# Substitutions in a nanobody against a phage protein

The target is a phage protein, or possibly one domain of it, and the binder is a nanobody (VHH).

Target sequence: MKVEDIKETRDGRRVRIICVDAKVANNSYNIVGLIKGKDGNDFIEWWDEKNVVDGYILANSNPSDRDIKL

Starting nanobody: QVQLQESGGGLVQPGGSLRLSCAASGFTVSNYVMGWVRQAPGEGREWVSAIINNNTNIYYADSVKGRFTIARDNVKNTLYLLMDSLKSDDTAVYYCARVEPRGRSSRESKQYWGQGTQVTVSS

Computed backbone of the complex, before any changes:
């Protein structure tokens, strides 16, 4: 995964990867991306690239709509 | 208590320049992903720029790349957006935003922002 990659969330939203080596606030969430919301509103989300389950990078401890499809 | 106060908006002609400021209190700006979000009438919110790690990991939207510059003054705890070569399409309310460092059970990543400052580009 690299900066400017275009990915898709579990629920089909477009994600632009903007950082892959984030180091802010003492957490393991190193991936930052811009999600194009279904209502047209952009928002930023974080992922831990090591948190991979069943072909998705999870945005949280459990499967969610925001998970990145590998 | 976390507060963000935007200022520096106004009415300018096409080709003009503005400097937006965001005074932050209740937290240190360098500890967070900080950026600028804009919303034009009838449109969704667009992230125009963000500082993610430090001054070397900076995002710009394609629509503003080469014209806008984000800057952070850690001594004053203040974020700036230097806008050059302004166009009518840049007309929007501009918000300074702080992004929480992780996504959680909330519907989306929580973001803090101020009241916004209006930028109007018109001849």
């Amino acid at each position: 995964m690299k900066v400017e990659d275009i990915k898709e969330t579990r629920d089909g939203r477009r994600v632009r990867i903007i950082c892959v080596d984030a180091k802010v606030a003492n957490n393991s969430y190193n991936i930052v991306g811009l999600i194009k919301g279904k209502d047209g509103n952009d928002f930023i989300e974080w992922w831990d690239e090591k948190n991979v389950v069943d072909g998705y990078i999870l945005a949280n401890s459990n499967p969610s709509d925001r998970d990145i499809k590998l | 208590q976390v507060q963000l106060q935007e200022s520096g908006g106004g009415l300018v002609q096409p080709g003009g320049s503005l400097r937006l400021s965001c005074a932050a209190s209740g937290f240190t700006v360098s500890n967070y992903v900080m950026g600028w979000v804009r919303q034009a009438p009838g449109e969704g919110r667009e992230w125009v720029s963000a500082i993610i790690n430090n001054n070397t990991n900076i995002y710009y939207a394609d629509s503003v790349k080469g014209r806008f510059t984000i800057a952070r003054d850690n001594v004053k705890n203040t974020l700036y957006l230097l806008m050059d070569s302004l166009k009518s399409d840049d007309t929007a309310v501009y918000y300074c935003a702080r992004v929480e460092p992780r996504g959680r059970s909330s519907r989306e990543s929580k973001q803090y922002w101020g009241q916004g400052t209006q930028v109007t580009v018109s001849s």

Numbering runs sequentially along each chain and follows no antibody scheme. The site on the target combines strands and loops. The strands carry the largely nonpolar I18, C19, V32, L34, F43, I44 and W46 beside charged residues such as R16, D42 and E45. The loops contribute D21 through V24, N27, Y29, N60, S61 and R66.

At the start, the nanobody's CDR2 lies against target I18, C19 and the loop around A22, while CDR1 and CDR3 meet at target W46. The framework also takes part: its R45 and W47 contact the target between N41 and I44, and its D62 forms a salt bridge with target R16.

Every structure here is modelled, and every verdict on binding is a prediction, not a measurement. Each round modifies the best design so far, called the incumbent, and is judged against it.

Round 1. Predicted binding with G103R holds, and the starting design remains the incumbent. This CDR3 glycine only grazes target N60, and the arginine only grazes target Y29. The long, charged side chain finds no firm partner, which may be why it matters little.

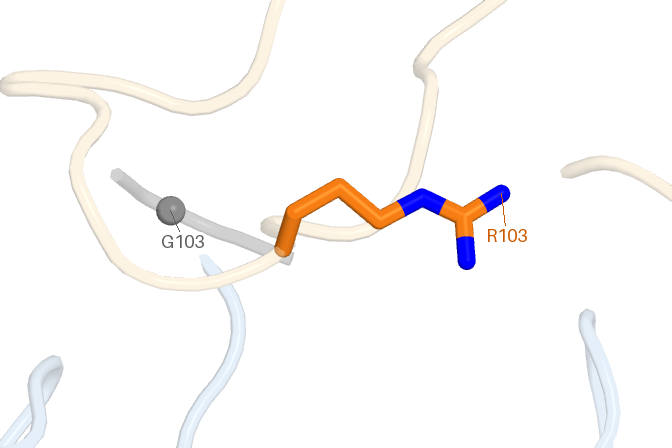
G103R with the old binder laid onto the new pose, old side chain gray and new orange; target residues, blue in other close-ups, are too distant to be drawn. Only one of the repeated predictions is pictured each time, with dashes for its possible hydrogen bonds; the text goes by what most predictions agree on, which may be fewer bonds.

Round 2. With V99T applied, predicted binding is enhanced, and the variant becomes the incumbent. The CDR3 valine rests against target I44. Threonine, similar in size and also branched, keeps that contact and adds a hydrogen bond to target W46. Binder N53 also gains a hydrogen bond to target D21. The benefit plausibly comes from adding polar contacts without giving up packing.

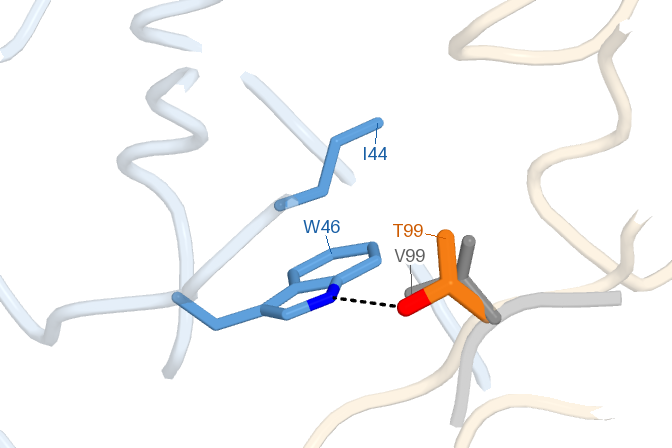
V99T beside target I44 and W46.

Round 3. The P101L variant is predicted to bind far less tightly than the incumbent and is discarded. The CDR3 proline sits against target V24, Y29 and W46, whereas the leucine variant cannot be placed reliably on the target. Proline fits well against aromatic rings and restricts its own backbone, so both packing and loop shape may be at stake.

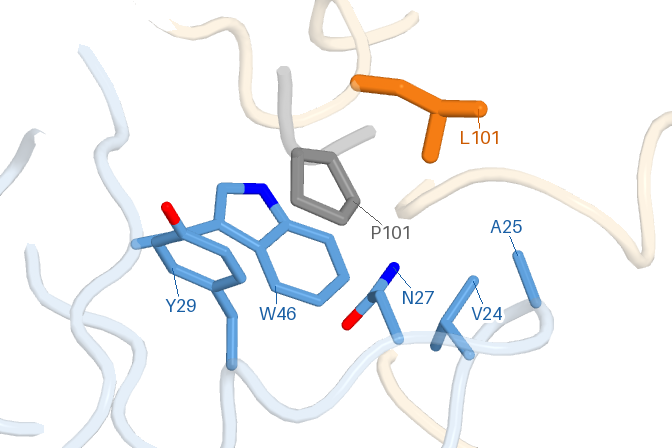
P101L with target V24, A25, N27, Y29 and W46.

Round 4. In the modelled complex, the E100P variant binds about as favorably as the incumbent, which stays. The CDR3 glutamate has only marginal contact with target W46, while the proline's backbone hydrogen bonds to it. Binder N31, Y32 and V33 gain packing on target A25, W46 and V32, respectively. These gains appear to offset the loss of the hydrogen bond from binder N53 to target D21, the salt bridge from binder D62 to target R16, and the packing of binder P101 on target Y29.

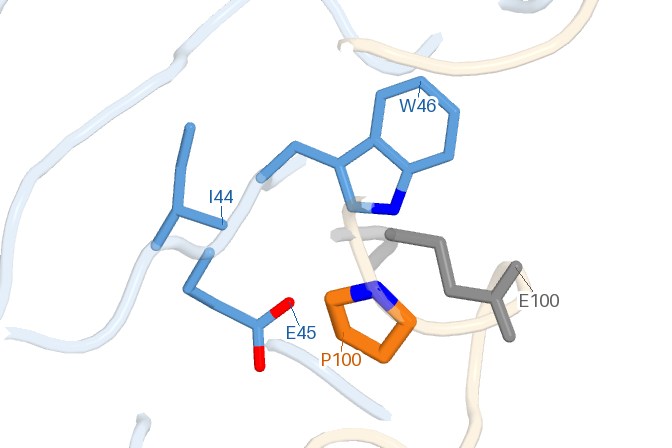
E100P with target I44, E45 and W46, the old binder laid onto the new pose.

Round 5. Computed binding with R107Y is about unchanged, so arginine stays at this CDR3 position. It brushes target N60, and the tyrosine brushes target E45, N60 and R66. Neither side chain engages closely, so exchanging a charge for an aromatic ring probably has little to act on.

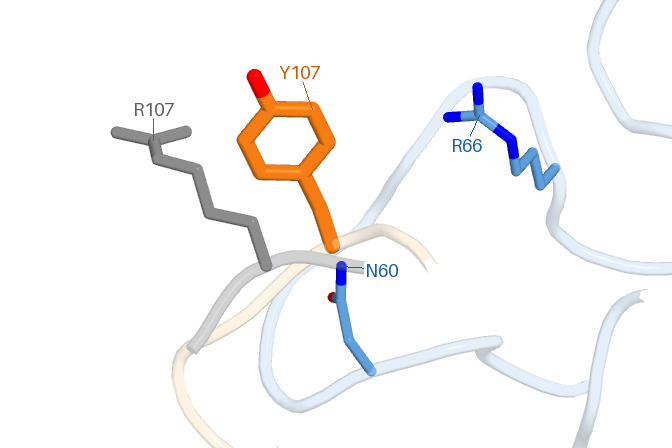
R107Y near target N60 and R66.

Round 6. With Y59E/T99F applied, predicted binding is greatly reduced, and neither substitution is kept. In CDR2, Y59 lies on target I18 and L34. Glutamate retains I18 and forms a salt bridge with target R16, but it gives up L34 and approaches the like charge of target E4. In CDR3, phenylalanine still meets target I44 but lacks threonine's hydrogen bond to target W46. The pose shifts, breaking the backbone bond between binder R45 and target D42 and the salt bridge between binder D62 and target R16. Either substitution could be responsible.

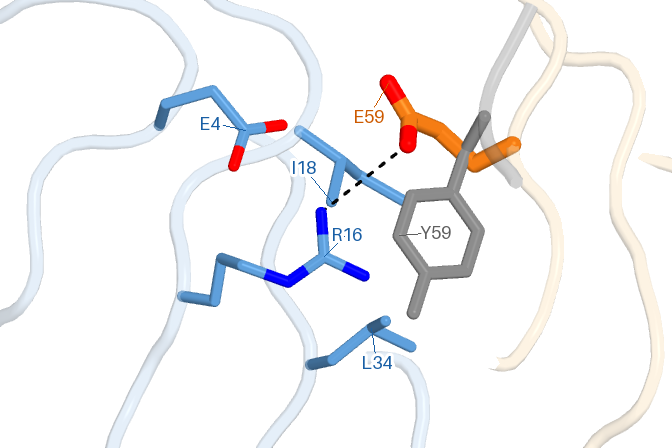
Y59E with target E4, R16, I18 and L34.

Round 7. The P101Y variant is expected to bind less tightly than the incumbent and is set aside. Tyrosine preserves proline's contacts with target Y29 and W46, though not V24, and hydrogen bonds to the backbone of target A59. The backbone of binder R107 also gains a bond to target R66. The added bonds apparently cannot make up for proline's compact shape or rigidity.

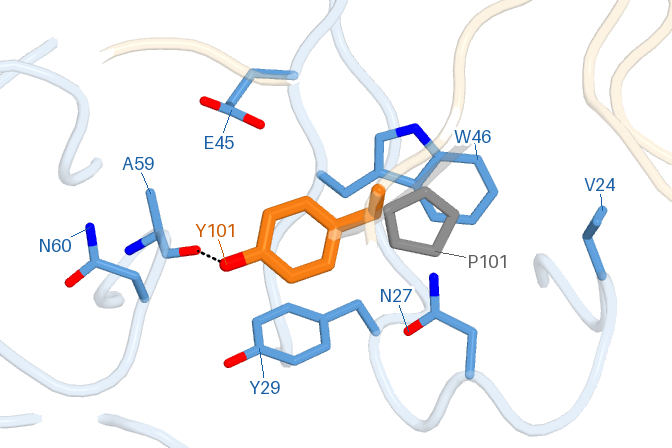
P101Y among target residues including V24, Y29, W46 and A59.

Round 8. As modelled, the N57H/P101L variant binds far less favorably than the incumbent and is dropped. N57 in CDR2 only skims target V3, I18 and C19, while P101 lies against target V24, Y29 and W46. The variant has no dependable pose from which to read new contacts. P101L alone causes a large decline in round 3, so the histidine's own effect remains unknown.

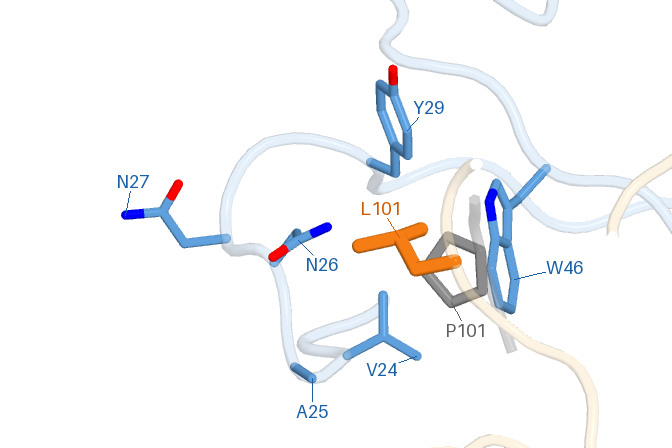
P101L in the double variant, with target V24 through N27, Y29 and W46.

Round 9. Predicted binding with I52T holds steady, and the incumbent keeps its isoleucine. This CDR2 residue covers target I18 and C19, whereas the smaller, more polar threonine reaches only C19. Neighboring binder N53 loses its hydrogen bonds to target D21 and its packing on target A22. Binder Q111 gains contact with target I44, which may partly compensate.

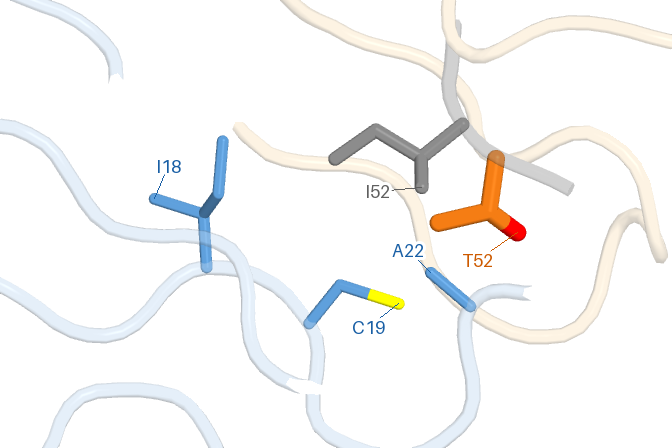
I52T beside target I18, C19 and A22.

Round 10. With R102N applied, binding is predicted to strengthen, and the incumbent becomes V99T/R102N. The CDR3 arginine hydrogen bonds to the backbone of target A59, while asparagine scarcely reaches target N60. The gains lie farther along the loop: the backbone of binder R107 bonds to target R66, and binder S109 packs against target E45 and bonds to it through its own backbone. The shorter, neutral side chain may let the rest of CDR3 settle against the target.

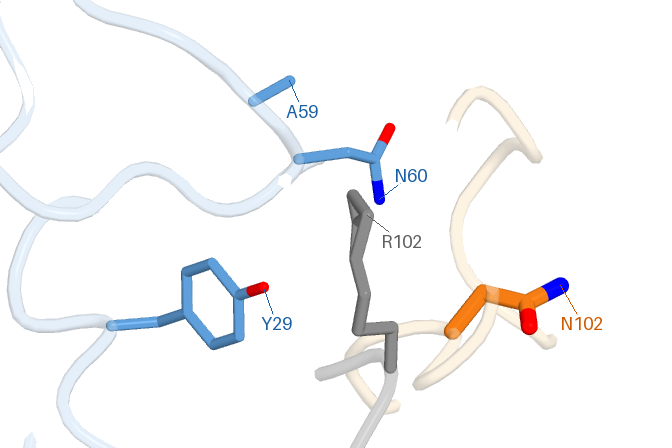
R102N with target Y29, A59 and N60.

Round 11. The S109Q variant forms a weaker predicted complex than the incumbent and is rejected. The CDR3 serine hydrogen bonds to the backbone of target I44 and, through its own backbone, to target E45. Glutamine keeps only the packing against E45, and binder S106 and E108 lose contacts with target R66. The bond from binder T99 to target W46, which comes and goes between models, is regained without rescuing the variant. A small side chain seems to suit this close approach to the strand.

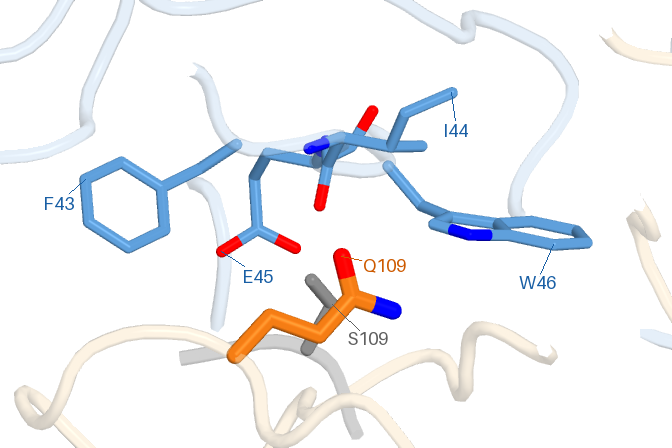
S109Q alongside target F43, I44, E45 and W46.

Round 12. In models built on the current incumbent, the P101L variant binds far less favorably, so proline stays. Leucine retains target W46 but loses target Y29. Binder S109 loses its hydrogen bonds to target I44 and E45, and a bond to target D21 passes from binder N53 to N57. Since the Y29 contact disappears without net cost in round 4, a wider disturbance of CDR3 is the likelier explanation.

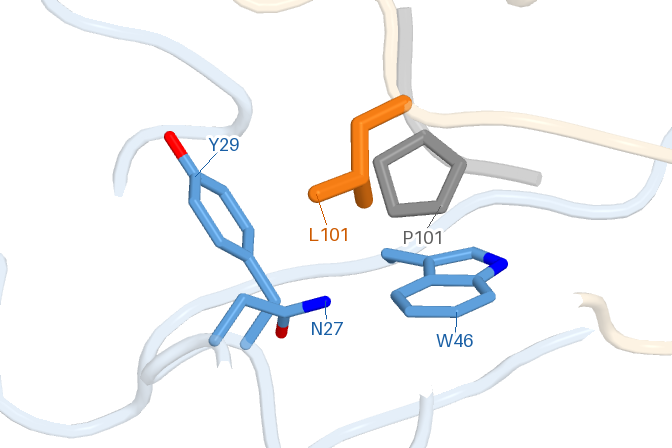
P101L with target N27, Y29 and W46.

Round 13. Predicted binding with Y32W worsens, and the substitution is not kept. The CDR1 tyrosine has no consistent contact with the target, and tryptophan merely grazes target V24. Binder S109 loses its backbone bond and packing with target E45. The effect may be indirect, as the contacts at position 32 do not explain it.

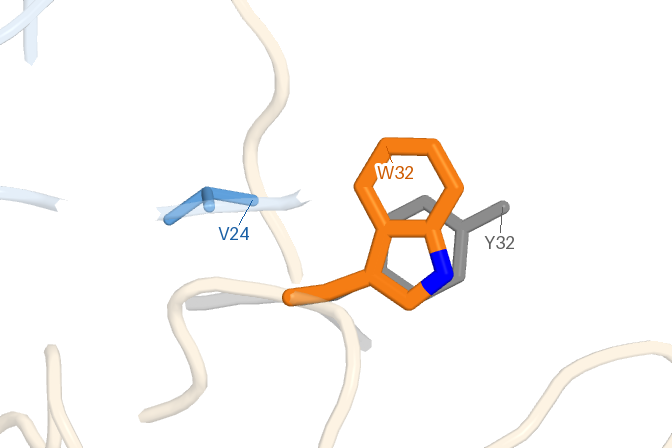
Y32W near target V24.

Round 14. With V33A/Y59F applied, computed binding is enhanced, and both substitutions join the incumbent. In CDR1, alanine meets target W46 as valine does. In CDR2, phenylalanine keeps tyrosine's contacts with target I18 and L34 and adds packing against target R16. Binder W47 gains a backbone bond to target D42, binder I52 trades target I18 for V32, and binder N57 takes over a bond to target D21 from N53. Trimming the side chains may allow a closer fit, but their contributions cannot be separated.

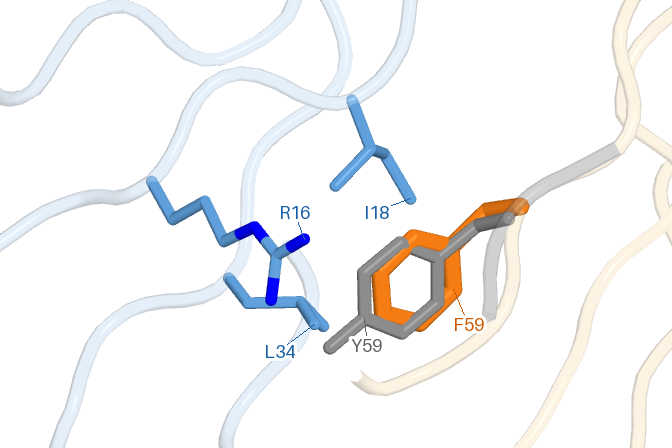
Y59F with target R16, I18 and L34.

Round 15. The I52T variant of this incumbent is predicted to bind far less tightly and is discarded. Isoleucine now spans target C19, A22 and V32, while threonine again reaches only C19. Binder N53 loses its bond to the backbone of target D21 and its packing on target A22. Those N53 losses also occur in round 9 without net cost, so the difference may lie in isoleucine's new packing role. A substitution tolerated in one background can be costly in another.

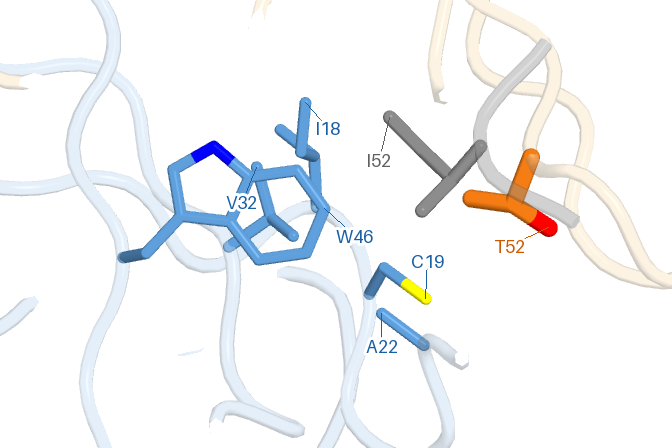
I52T with target I18, C19, A22, V32 and W46.

Round 16. In the modelled complex, the I52L/E108D variant binds less favorably than the incumbent, which stands. Leucine keeps target C19 and V32 but exchanges A22 for I18, and binder N53 loses contacts with target A22 and K23. In CDR3, glutamate lies against target F43 and R66, whereas the shorter aspartate only skims them and target E45. Both substitutions preserve chemical character while altering shape or reach, and either may cause the decline.

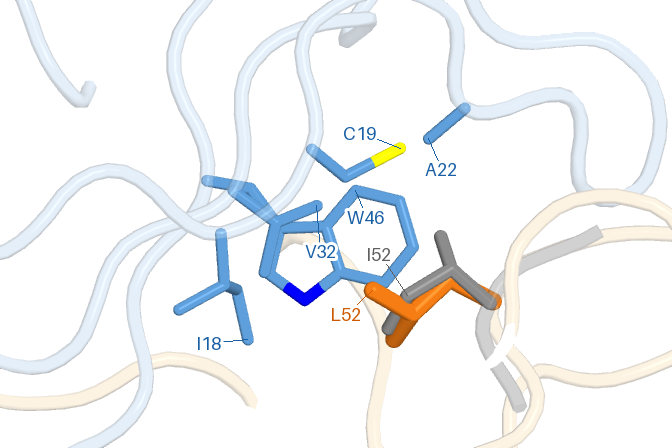
I52L with target I18, C19, A22, V32 and W46.

Round 17. Binding with N53P is predicted to worsen, so asparagine remains. This CDR2 residue hydrogen bonds to the backbone of target D21 and K23 and rests on target A22. Proline, which cannot donate a hydrogen bond, makes only glancing contact with target K23 and V24. Binder Q111 also loses target I44. Releasing the target loop is the probable cost.

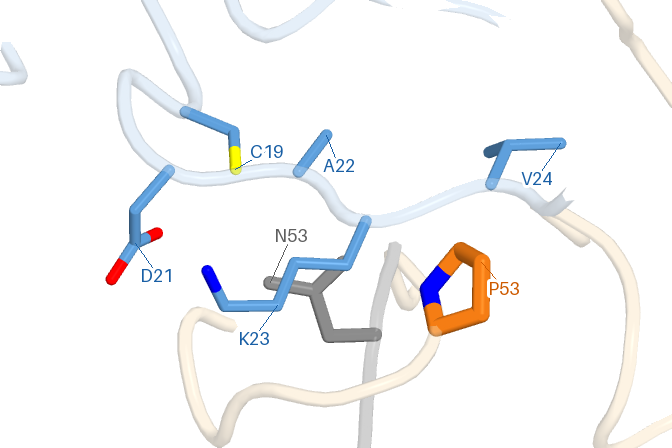
N53P beside target C19 and D21 through V24.

Round 18. With F59E/S105G applied, predicted binding is reduced, and the incumbent is retained. Phenylalanine covers target R16, I18 and L34. Glutamate keeps only I18 and sits near the negative charge of target E4, while binder D62 loses its salt bridge to target R16. In CDR3, serine's backbone bond to target N60 gives way to glycine's backbone bonds with target S61 and N62. The resemblance to round 6 casts suspicion on the glutamate, although neither round isolates it.

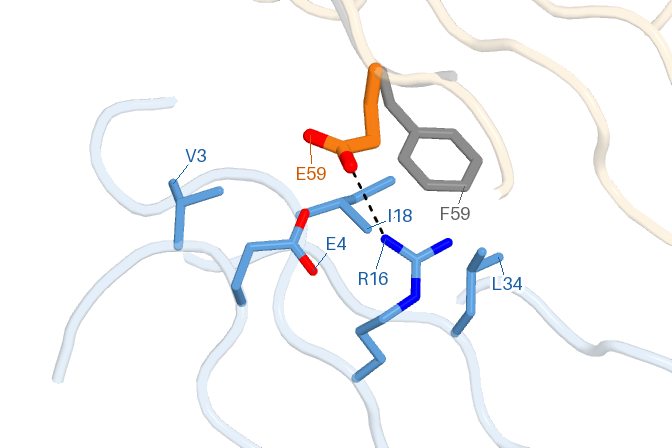
F59E with target V3, E4, R16, I18 and L34.

The best design overall is V33A/Y59F/T99/N102 in residue terms, reached through V99T, R102N and V33A/Y59F. Its predicted binding is far better than that of the starting nanobody, and its interface is modelled with moderate confidence.

Final nanobody: QVQLQESGGGLVQPGGSLRLSCAASGFTVSNYAMGWVRQAPGEGREWVSAIINNNTNIFYADSVKGRFTIARDNVKNTLYLLMDSLKSDDTAVYYCARTEPNGRSSRESKQYWGQGTQVTVSS

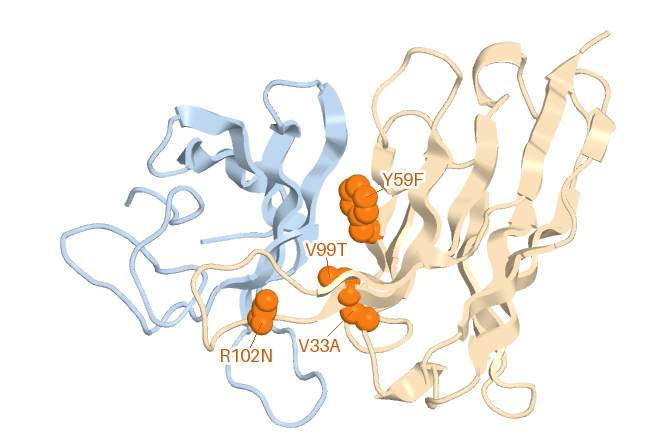
The final complex, with the target pale blue, the binder pale orange and side chains that differ from the start as orange spheres.

Against this target, the predictions favor nonpolar packing on the strands, bordered by hydrogen bonds. In CDR2, that means isoleucine at 52 against target C19, A22 and V32, asparagine at 53 bonding to the backbone of the target loop, and an aromatic ring at 59 over target R16, I18 and L34. Around target I44 and W46, they favor compact binder residues: threonine at 99, proline at 101 and alanine at 33, the last tested only alongside F59. Binder R45, W47 and D62 supply framework contacts, though none is varied.

The rest of CDR3 engages largely through its backbone, and the models prefer the short, polar asparagine at 102 and serine at 109. They argue against leucine or tyrosine at 101, proline at 53, glutamine at 109, tryptophan at 32 and, in the final background, threonine at 52. With less certainty, because the evidence comes from paired substitutions, they also disfavor a negative charge at 59, a bulky ring at 99, leucine at 52 and a shortened side chain at 108.